Designing a minibinder against a phage head closure protein

The target is a phage head closure protein from Liquorilactobacillus.

Target sequence: MATKYTPSQMAKTADFGSVKSVQNKFSKAYIPTFVKQFTLHYAPVKRTLTQTIMLAETTLADSKIIAVRHNPKLEESMKVQIGKDTYSIEDISIDETNEYITYDFVTISKVKKGGA

Starting binder: NKVEELKELIINLFSYLIDIYIDLIMNIIKIFKKYKDSSIKELMKELKKLMKQFMDEIKEFVKEIAESLEELEEAKKEESQ

Here is the predicted structure of the unmutated complex.
């Protein structure tokens, strides 16, 4: 049975958690802060050209898909942080084509920064 | 920097290997729980299937780590030139 992703493809990590209002020590203001719950290794999943064209006219045009090994703690309400960027989860699709090595495909889109 | 990127890759490969090993242990426990009332033959069949899939993954890890170490050695030579 073939593995879908090589170890090198899965080497990067993504943090999963939530955004909470946390008081800044200096300003005393509450600011949105990413609070990590766990970290998973992930691989980027490429879309076909046809998939990319079909999404270009939707709100998911700038979204991407990552593959992680199946984790039952994943919920669509979570946020994902990769590097400095925070993403919202749009969809979680379980790939059970292998009996014991299963992946979750997580569609993520970047959280809009301030402004329009 | 190529050398630093390769070092980070190798660290992340070992980190992922540990996660895969934990997954193996959890799947072994799952098999014993699911098949506790089954015949020993059926239990061993599932354990063999799991071990084959795990060994196939380990072969890929050995290949990738060896390749990454060779790339790191070459990158170090280029830095010293």
């Amino acid at each position: 049975m073939a593995t879908k992703y090589t170890p090198s493809q899965m080497a990067k990590t993504a943090d999963f958690g939530s955004v909470k209002s946390v008081q800044n020590k200096f300003s005393k203001a509450y600011i949105p802060t990413f609070v990590k719950q766990f970290t998973l290794h992930y691989a980027p999943v490429k879309r076909t050209l046809t998939q990319t064209i079909m999404l270009a006219e939707t709100t998911l045009a700038d979204s991407k898909i990552i593959a992680v090994r199946h984790n039952p703690k994943l919920e669509e309400s979570m946020k994902v942080q990769i590097g400095k960027d925070t993403y919202s989860i749009e969809d979680i699709s379980i790939d059970e084509t292998n009996e014991y090595i299963t992946y979750d495909f997580v569609t993520i889109s970047k959280v809009k920064k301030g402004g329009a | 920097n190529k050398v630093e990127e390769l070092k980070e890759l190798i660290i992340n490969l070992f980190s992922y290997l540990i996660d895969i090993y934990i997954d193996l242990i959890m799947n072994i426990i799952k098999i014993f729980k699911k098949y506790k009332d089954s015949s020993i033959k059926e239990l061993m069949k599932e354990l063999k299937k799991l071990m084959k899939q795990f060994m196939d993954e380990i072969k890929e890890f050995v290949k990738e780590i060896a390749e990454s170490l060779e790339e790191l050695e070459e990158a170090k030579k280029e830095e010293s030139q």

Every structure and every effect on binding described here is a computational prediction, not a measurement.

1. The first variant changes glutamate 57 to methionine in the binder's second helix, where the glutamate forms a salt bridge with target Arg69 and rests against Ile101. Predicted binding is about the same, so the starting design stays. Methionine gives up the bridge but lies against target Thr3, Pro7 and Ile101, suggesting an even trade of charge pairing for nonpolar contact.

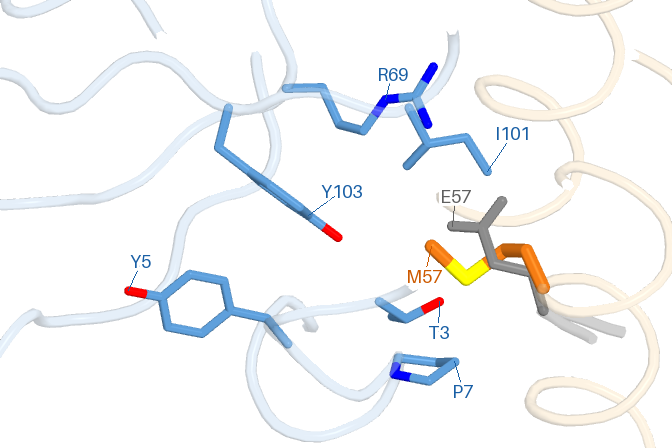
Glutamate 57 to methionine, with the old side chain in gray, the new one in orange and target residues, including Pro7, Arg69 and Ile101, in blue. The close-ups each come from a single predicted structure, whose polar contacts are dashed; the discussion ignores those that don't recur across predictions.

2. In the first helix, aspartate 19 to glutamate lengthens a side chain that only grazes target His41. The predicted effect is positive, and this becomes the best design so far. Glu19 sits against His41 and hydrogen bonds to its backbone. The extra methylene probably brings the carboxylate within reach of that partner.

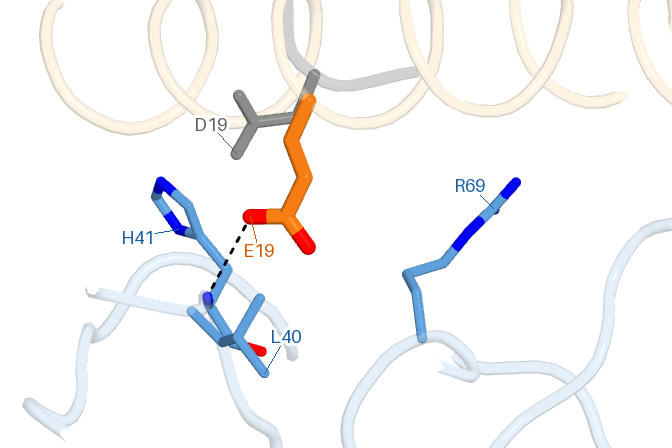
Aspartate 19 to glutamate, beside target Leu40, His41 and Arg69.

3. Glutamate 46 to isoleucine replaces a second-helix residue that hydrogen bonds to target Tyr100. The predicted effect is neutral, and the substitution is dropped. Isoleucine leans on Tyr100 instead, while binder Asn27 loses touch with it, so gains and losses may cancel.

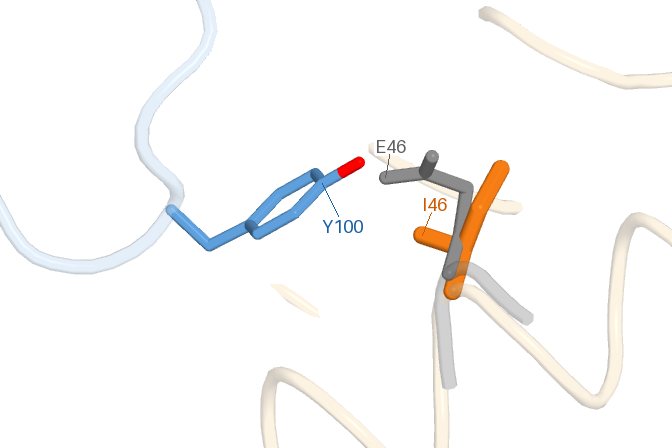
Glutamate 46 to isoleucine, next to target Tyr100.

4. Asparagine 12 to glycine removes a first-helix side chain that lies against target Ala11. This variant is predicted to bind better and is carried forward. Glycine hardly reaches Ala11 or His41, but binder Leu9 now meets target Ser8. Although glycine usually costs a helix some stability, less bulk here may let it settle more comfortably on the target.

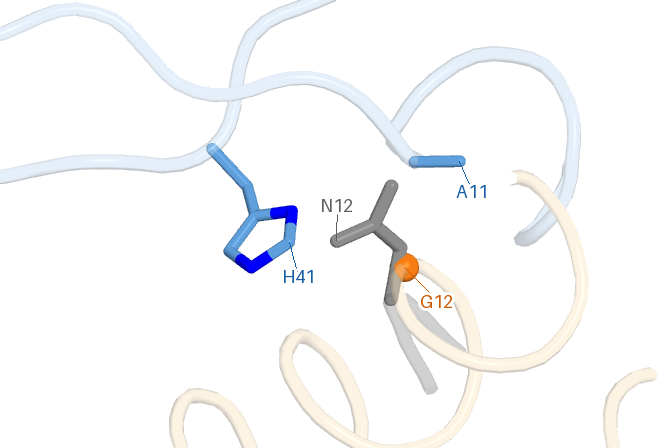
Asparagine 12 to glycine, near target Ala11 and His41.

5. Further along that helix, asparagine 27 to methionine alters a neighbor of target Tyr100. The prediction scarcely moves, and Asn27 stays. Methionine touches the same tyrosine, apparently gaining nothing from being more hydrophobic.

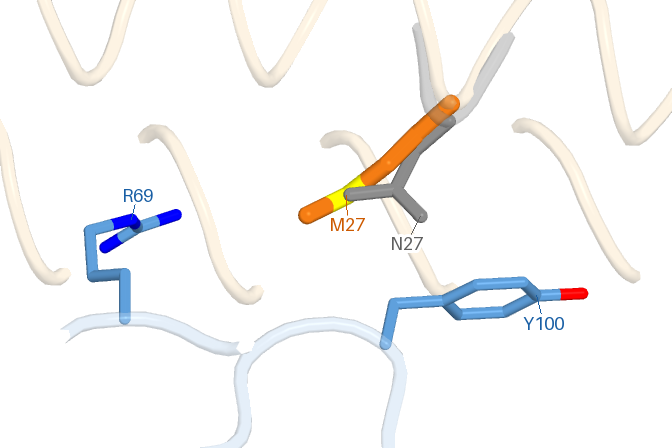
Asparagine 27 to methionine, with target Arg69 and Tyr100.

6. Tyrosine 16 to glutamine replaces a first-helix ring that contacts target Pro7, Met10, His41 and Arg69 and hydrogen bonds to that arginine. Predicted binding is far worse, so the tyrosine is retained. Glutamine reaches the same residues and adds hydrogen bonds to the target backbone, but binder Asp23 and Glu57 lose their salt bridges to Arg69, while Glu19 pairs with it instead. The broad ring may both fill this site and hold the arginine in position.

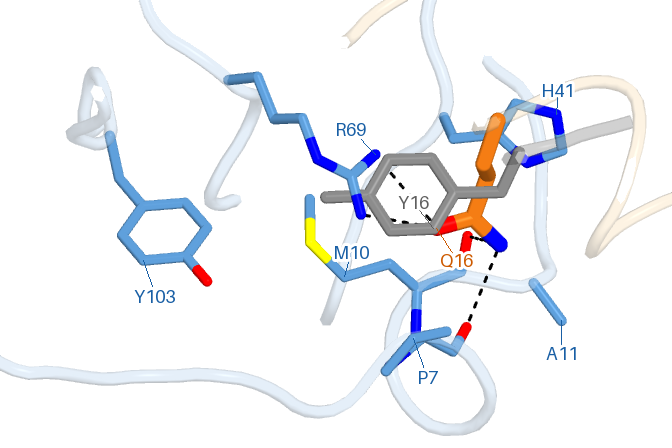
Tyrosine 16 to glutamine, among target Pro7, Met10, His41 and Arg69.

7. This variant combines serine 15 to histidine, glutamate 19 to leucine and glutamine 53 to valine. Ser15 and Glu19 hydrogen bond to target His41, while Gln53, on the second helix, bonds to target Glu99 and the backbone of Tyr100 and Ile101. The predicted effect is strongly negative, and none is kept. His15 still bonds to His41, but Leu19 barely reaches it and Val53 touches only Ile101. Nonpolar side chains cannot replace the lost hydrogen bonds, a likely cause, though the blame cannot be divided.

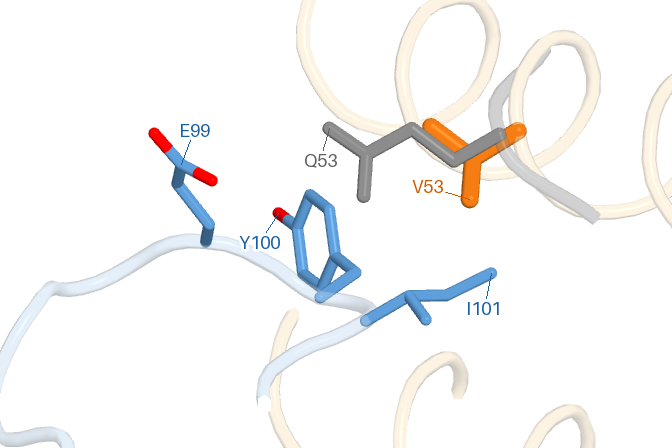
Glutamine 53 to valine, beside target Glu99, Tyr100 and Ile101.

8. Tyrosine 16 to methionine comes with glutamine 53 to leucine and glutamate 57 to glutamine. Tyr16 and Glu57 both engage target Arg69, and Gln53 holds the target loop around Tyr100. The variant is predicted to bind far worse and is discarded. It has no reliable placement on the target, so its contacts are unknown. Losing the ring, the charge and the loop hydrogen bonds together may simply be too much.

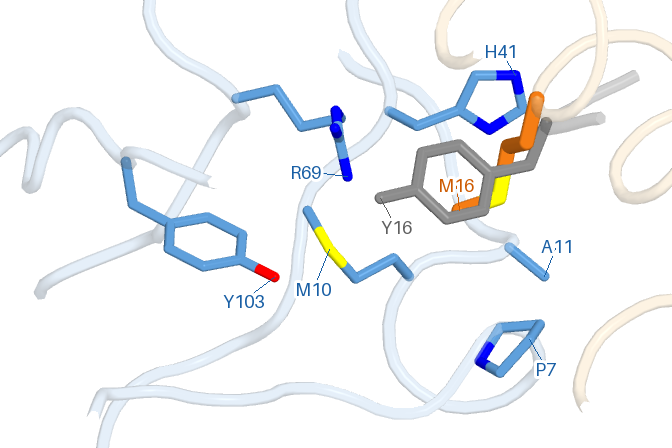
Tyrosine 16 to methionine, with target Pro7, Met10, His41 and Arg69.

9. The first helix takes glycine 12 to threonine, glutamate 19 to alanine and isoleucine 31 to serine. On the target, Gly12 skims Ala11 and His41, Glu19 contacts Leu40 and His41, and Ile31 meets Tyr100. The predicted effect is large and negative, leaving the best design so far unchanged. The modelled complex is too uncertain to interpret, but the variant removes both earlier helpful substitutions, which plausibly contributes.

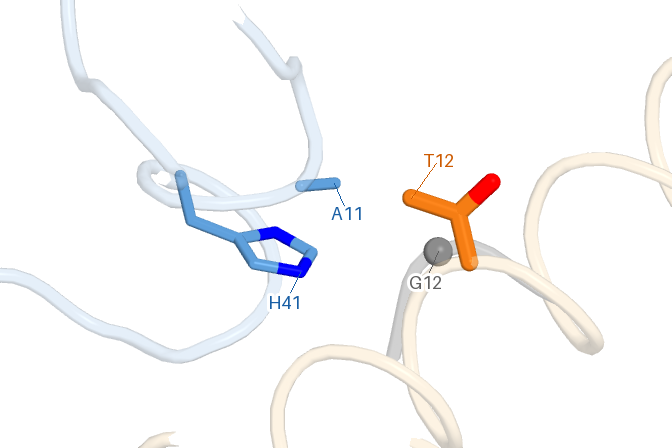
Glycine 12 to threonine, near target Ala11 and His41.

10. Leucine 9 to asparagine puts a polar group early in the first helix, where leucine rests on target Ser8. Binding is predicted to be worse, so Leu9 remains. Asparagine only brushes Ser8 and Ala11. Lost packing could explain the result, as could asparagine's weaker preference for helices.

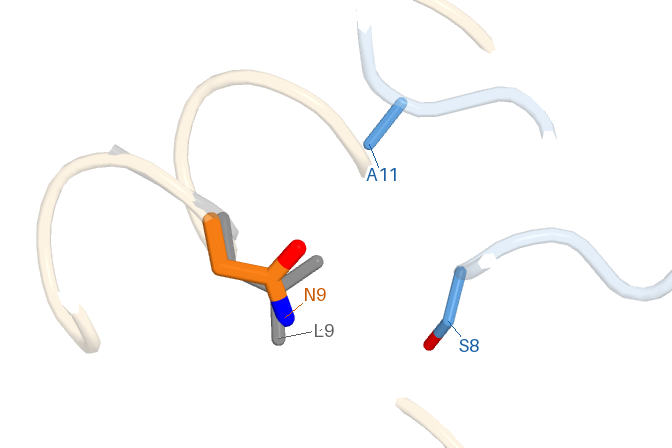
Leucine 9 to asparagine, beside target Ser8 and Ala11.

11. Glycine 12 to isoleucine, aspartate 23 to tryptophan and glutamate 46 to serine arrive together. Gly12 lies near target Ala11, Asp23 pairs with Arg69 from the first helix, and Glu46 hydrogen bonds to Tyr100. Predicted to bind far worse, the combination is set aside. Ile12 contacts Ala11, Trp23 lies against Tyr100 and Ile101 and bonds to the Tyr100 backbone, and Ser46 hardly reaches Tyr100. The new contacts may not repay the lost salt bridge or the added bulk at position 12, and binder Leu9 also leaves target Ser8.

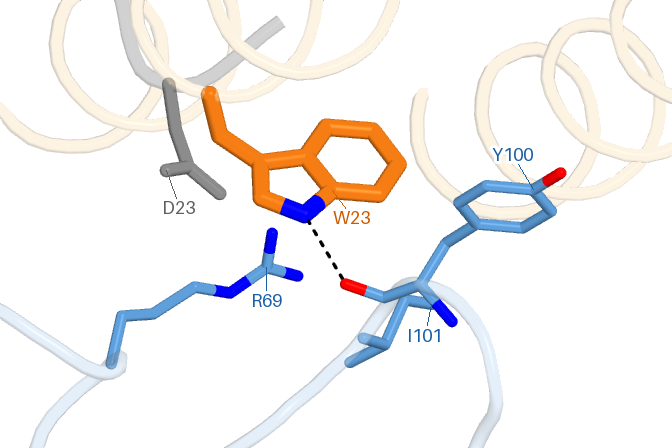
Aspartate 23 to tryptophan, with target Arg69, Tyr100 and Ile101.

12. Tyrosine 16 to lysine exchanges the ring that sits among target Pro7, Met10, His41 and Arg69 for a flexible, charged chain. The predicted effect is sharply negative, and Tyr16 stays. Lysine still meets Met10 and His41, but loses Pro7 and places a positive charge near Arg69. Since neutral glutamine also fares badly, the missing ring is probably the shared problem, with repulsion an added burden.

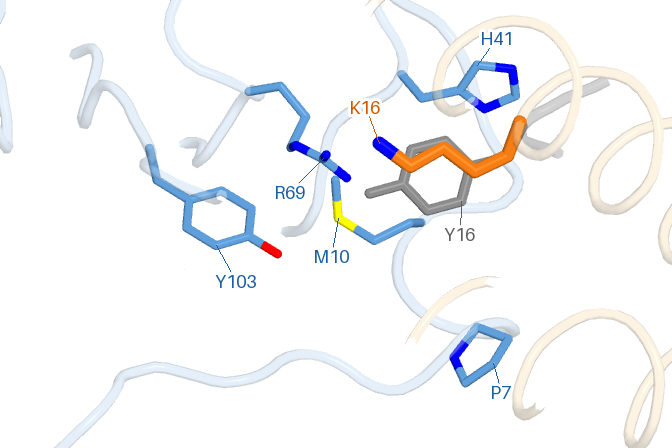
Tyrosine 16 to lysine, among target Pro7, Met10, His41 and Arg69.

13. Glutamate 64 to glutamine neutralizes a second-helix residue that touches target Pro7 and hydrogen bonds to the side chain and backbone of Ser8. Predicted binding is essentially unchanged, and the substitution is not adopted. Glutamine preserves these contacts, suggesting that a charge is not needed here.

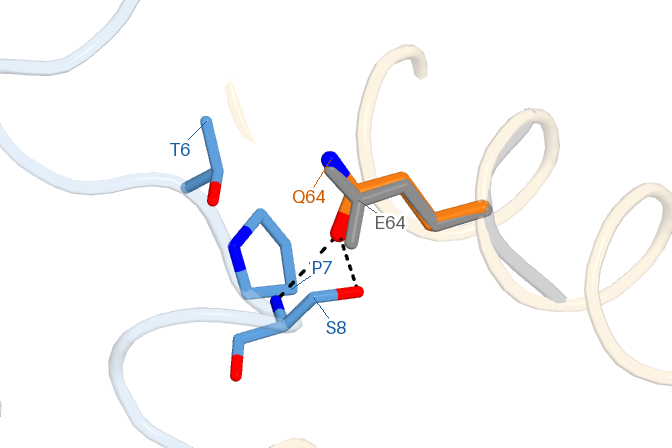
Glutamate 64 to glutamine, beside target Thr6, Pro7 and Ser8.

14. Asparagine 27 to phenylalanine joins two second-helix substitutions, phenylalanine 54 to arginine and phenylalanine 61 to histidine. Asn27 contacts target Tyr100, Phe54 grazes Ile101, and Phe61 rests on Pro7. This variant is predicted to bind much worse and is dropped. No dependable bound arrangement emerges, so contacts cannot explain why. Replacing the phenylalanines with polar residues might disturb packing between the binder's own helices.

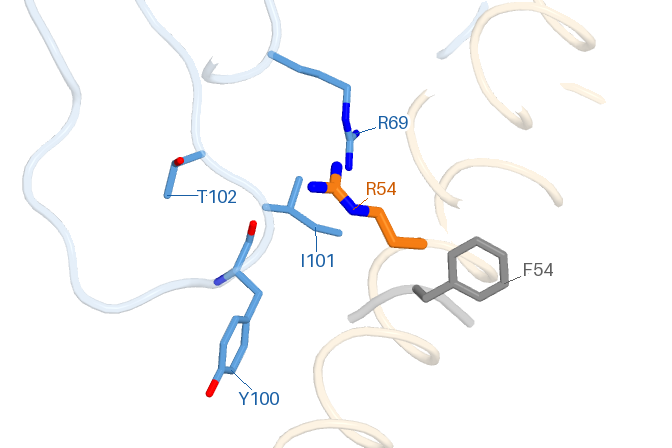
Phenylalanine 54 to arginine, overlaid on the earlier design's pose, with target Arg69, Tyr100, Ile101 and Thr102.

15. Here glutamate 19 to aspartate accompanies asparagine 27 to histidine and lysine 77 to glutamate. Glu19 contacts target Leu40 and bonds to the His41 backbone, Asn27 touches Tyr100, and Lys77, late in the second helix, has no consistent target partner. The predicted effect is negative, and nothing carries forward. His27 gains a hydrogen bond to the Tyr100 backbone and Glu77 stays out of contact, but Asp19 loses the bond to His41. The shorter acid is the likeliest cause, given variant 2.

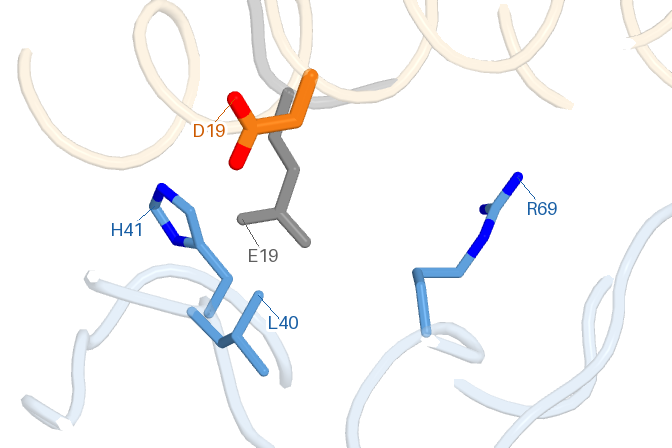
Glutamate 19 to aspartate, near target Leu40, His41 and Arg69.

16. The second helix takes leucine 50 to asparagine, glutamine 53 to glutamate and glutamate 64 to aspartate. Leu50 lies against target Tyr100, Gln53 hydrogen bonds to the surrounding loop, and Glu64 engages Pro7 and Ser8. The variant is predicted to bind better and becomes the best design so far. Asn50 still touches Tyr100, and Asp64 keeps the Ser8 bonds while leaving Pro7. Glu53 hydrogen bonds to the backbone of Glu99, Tyr100 and Ile101. A carboxylate suits a run of backbone NH groups, which may explain the gain, but none of these substitutions is tested alone.

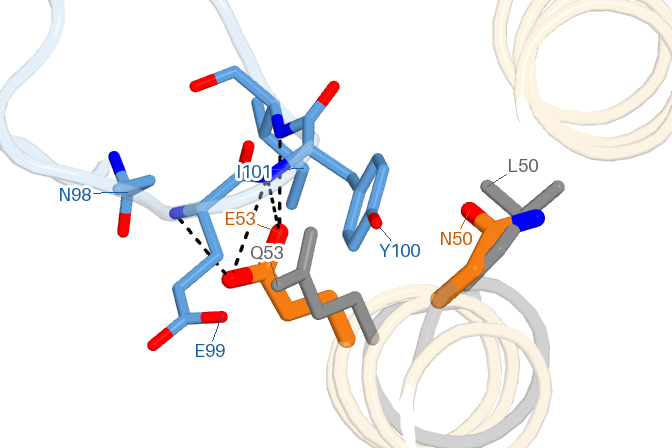
Glutamine 53 to glutamate and leucine 50 to asparagine, beside target Asn98, Glu99, Tyr100 and Ile101.

The best design overall is variant 16, predicted to bind far better than the starting binder. It carries asparagine 12 to glycine, aspartate 19 to glutamate, leucine 50 to asparagine, glutamine 53 to glutamate and glutamate 64 to aspartate.

Final binder: NKVEELKELIIGLFSYLIEIYIDLIMNIIKIFKKYKDSSIKELMKELKKNMKEFMDEIKEFVKDIAESLEELEEAKKEESQ

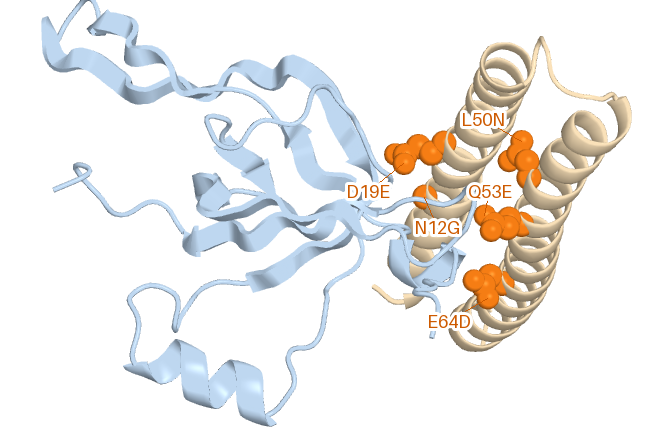
The final complex, with the target in pale blue, the binder in pale orange and the side chains that differ from the start as orange spheres.

On the binder's first helix, the predictions favor tyrosine at position 16, set among target Pro7, Met10, His41 and Arg69. Around it they favor a glutamate at 19, long enough to reach the His41 backbone, glycine at 12, and leucine over asparagine at 9. The best design also retains Asp23 and Glu57 as partners for target Arg69, although methionine is tolerated at 57.

On the second helix, the favored design offers hydrogen-bonding side chains to the target's backbone: glutamate at 53 for the loop from Glu99 to Ile101, and an acid or amide at 64 for Ser8. Binder positions 27 and 46, beside target Tyr100, accept hydrophobic replacements with no predicted gain. The clearest thing to avoid is trading Tyr16 for a flexible polar or positive side chain. With less certainty, because the substitutions come in groups, the predictions also disfavor bulk at 12, nonpolar residues at 19 and 53, and polar replacements for Phe54 and Phe61.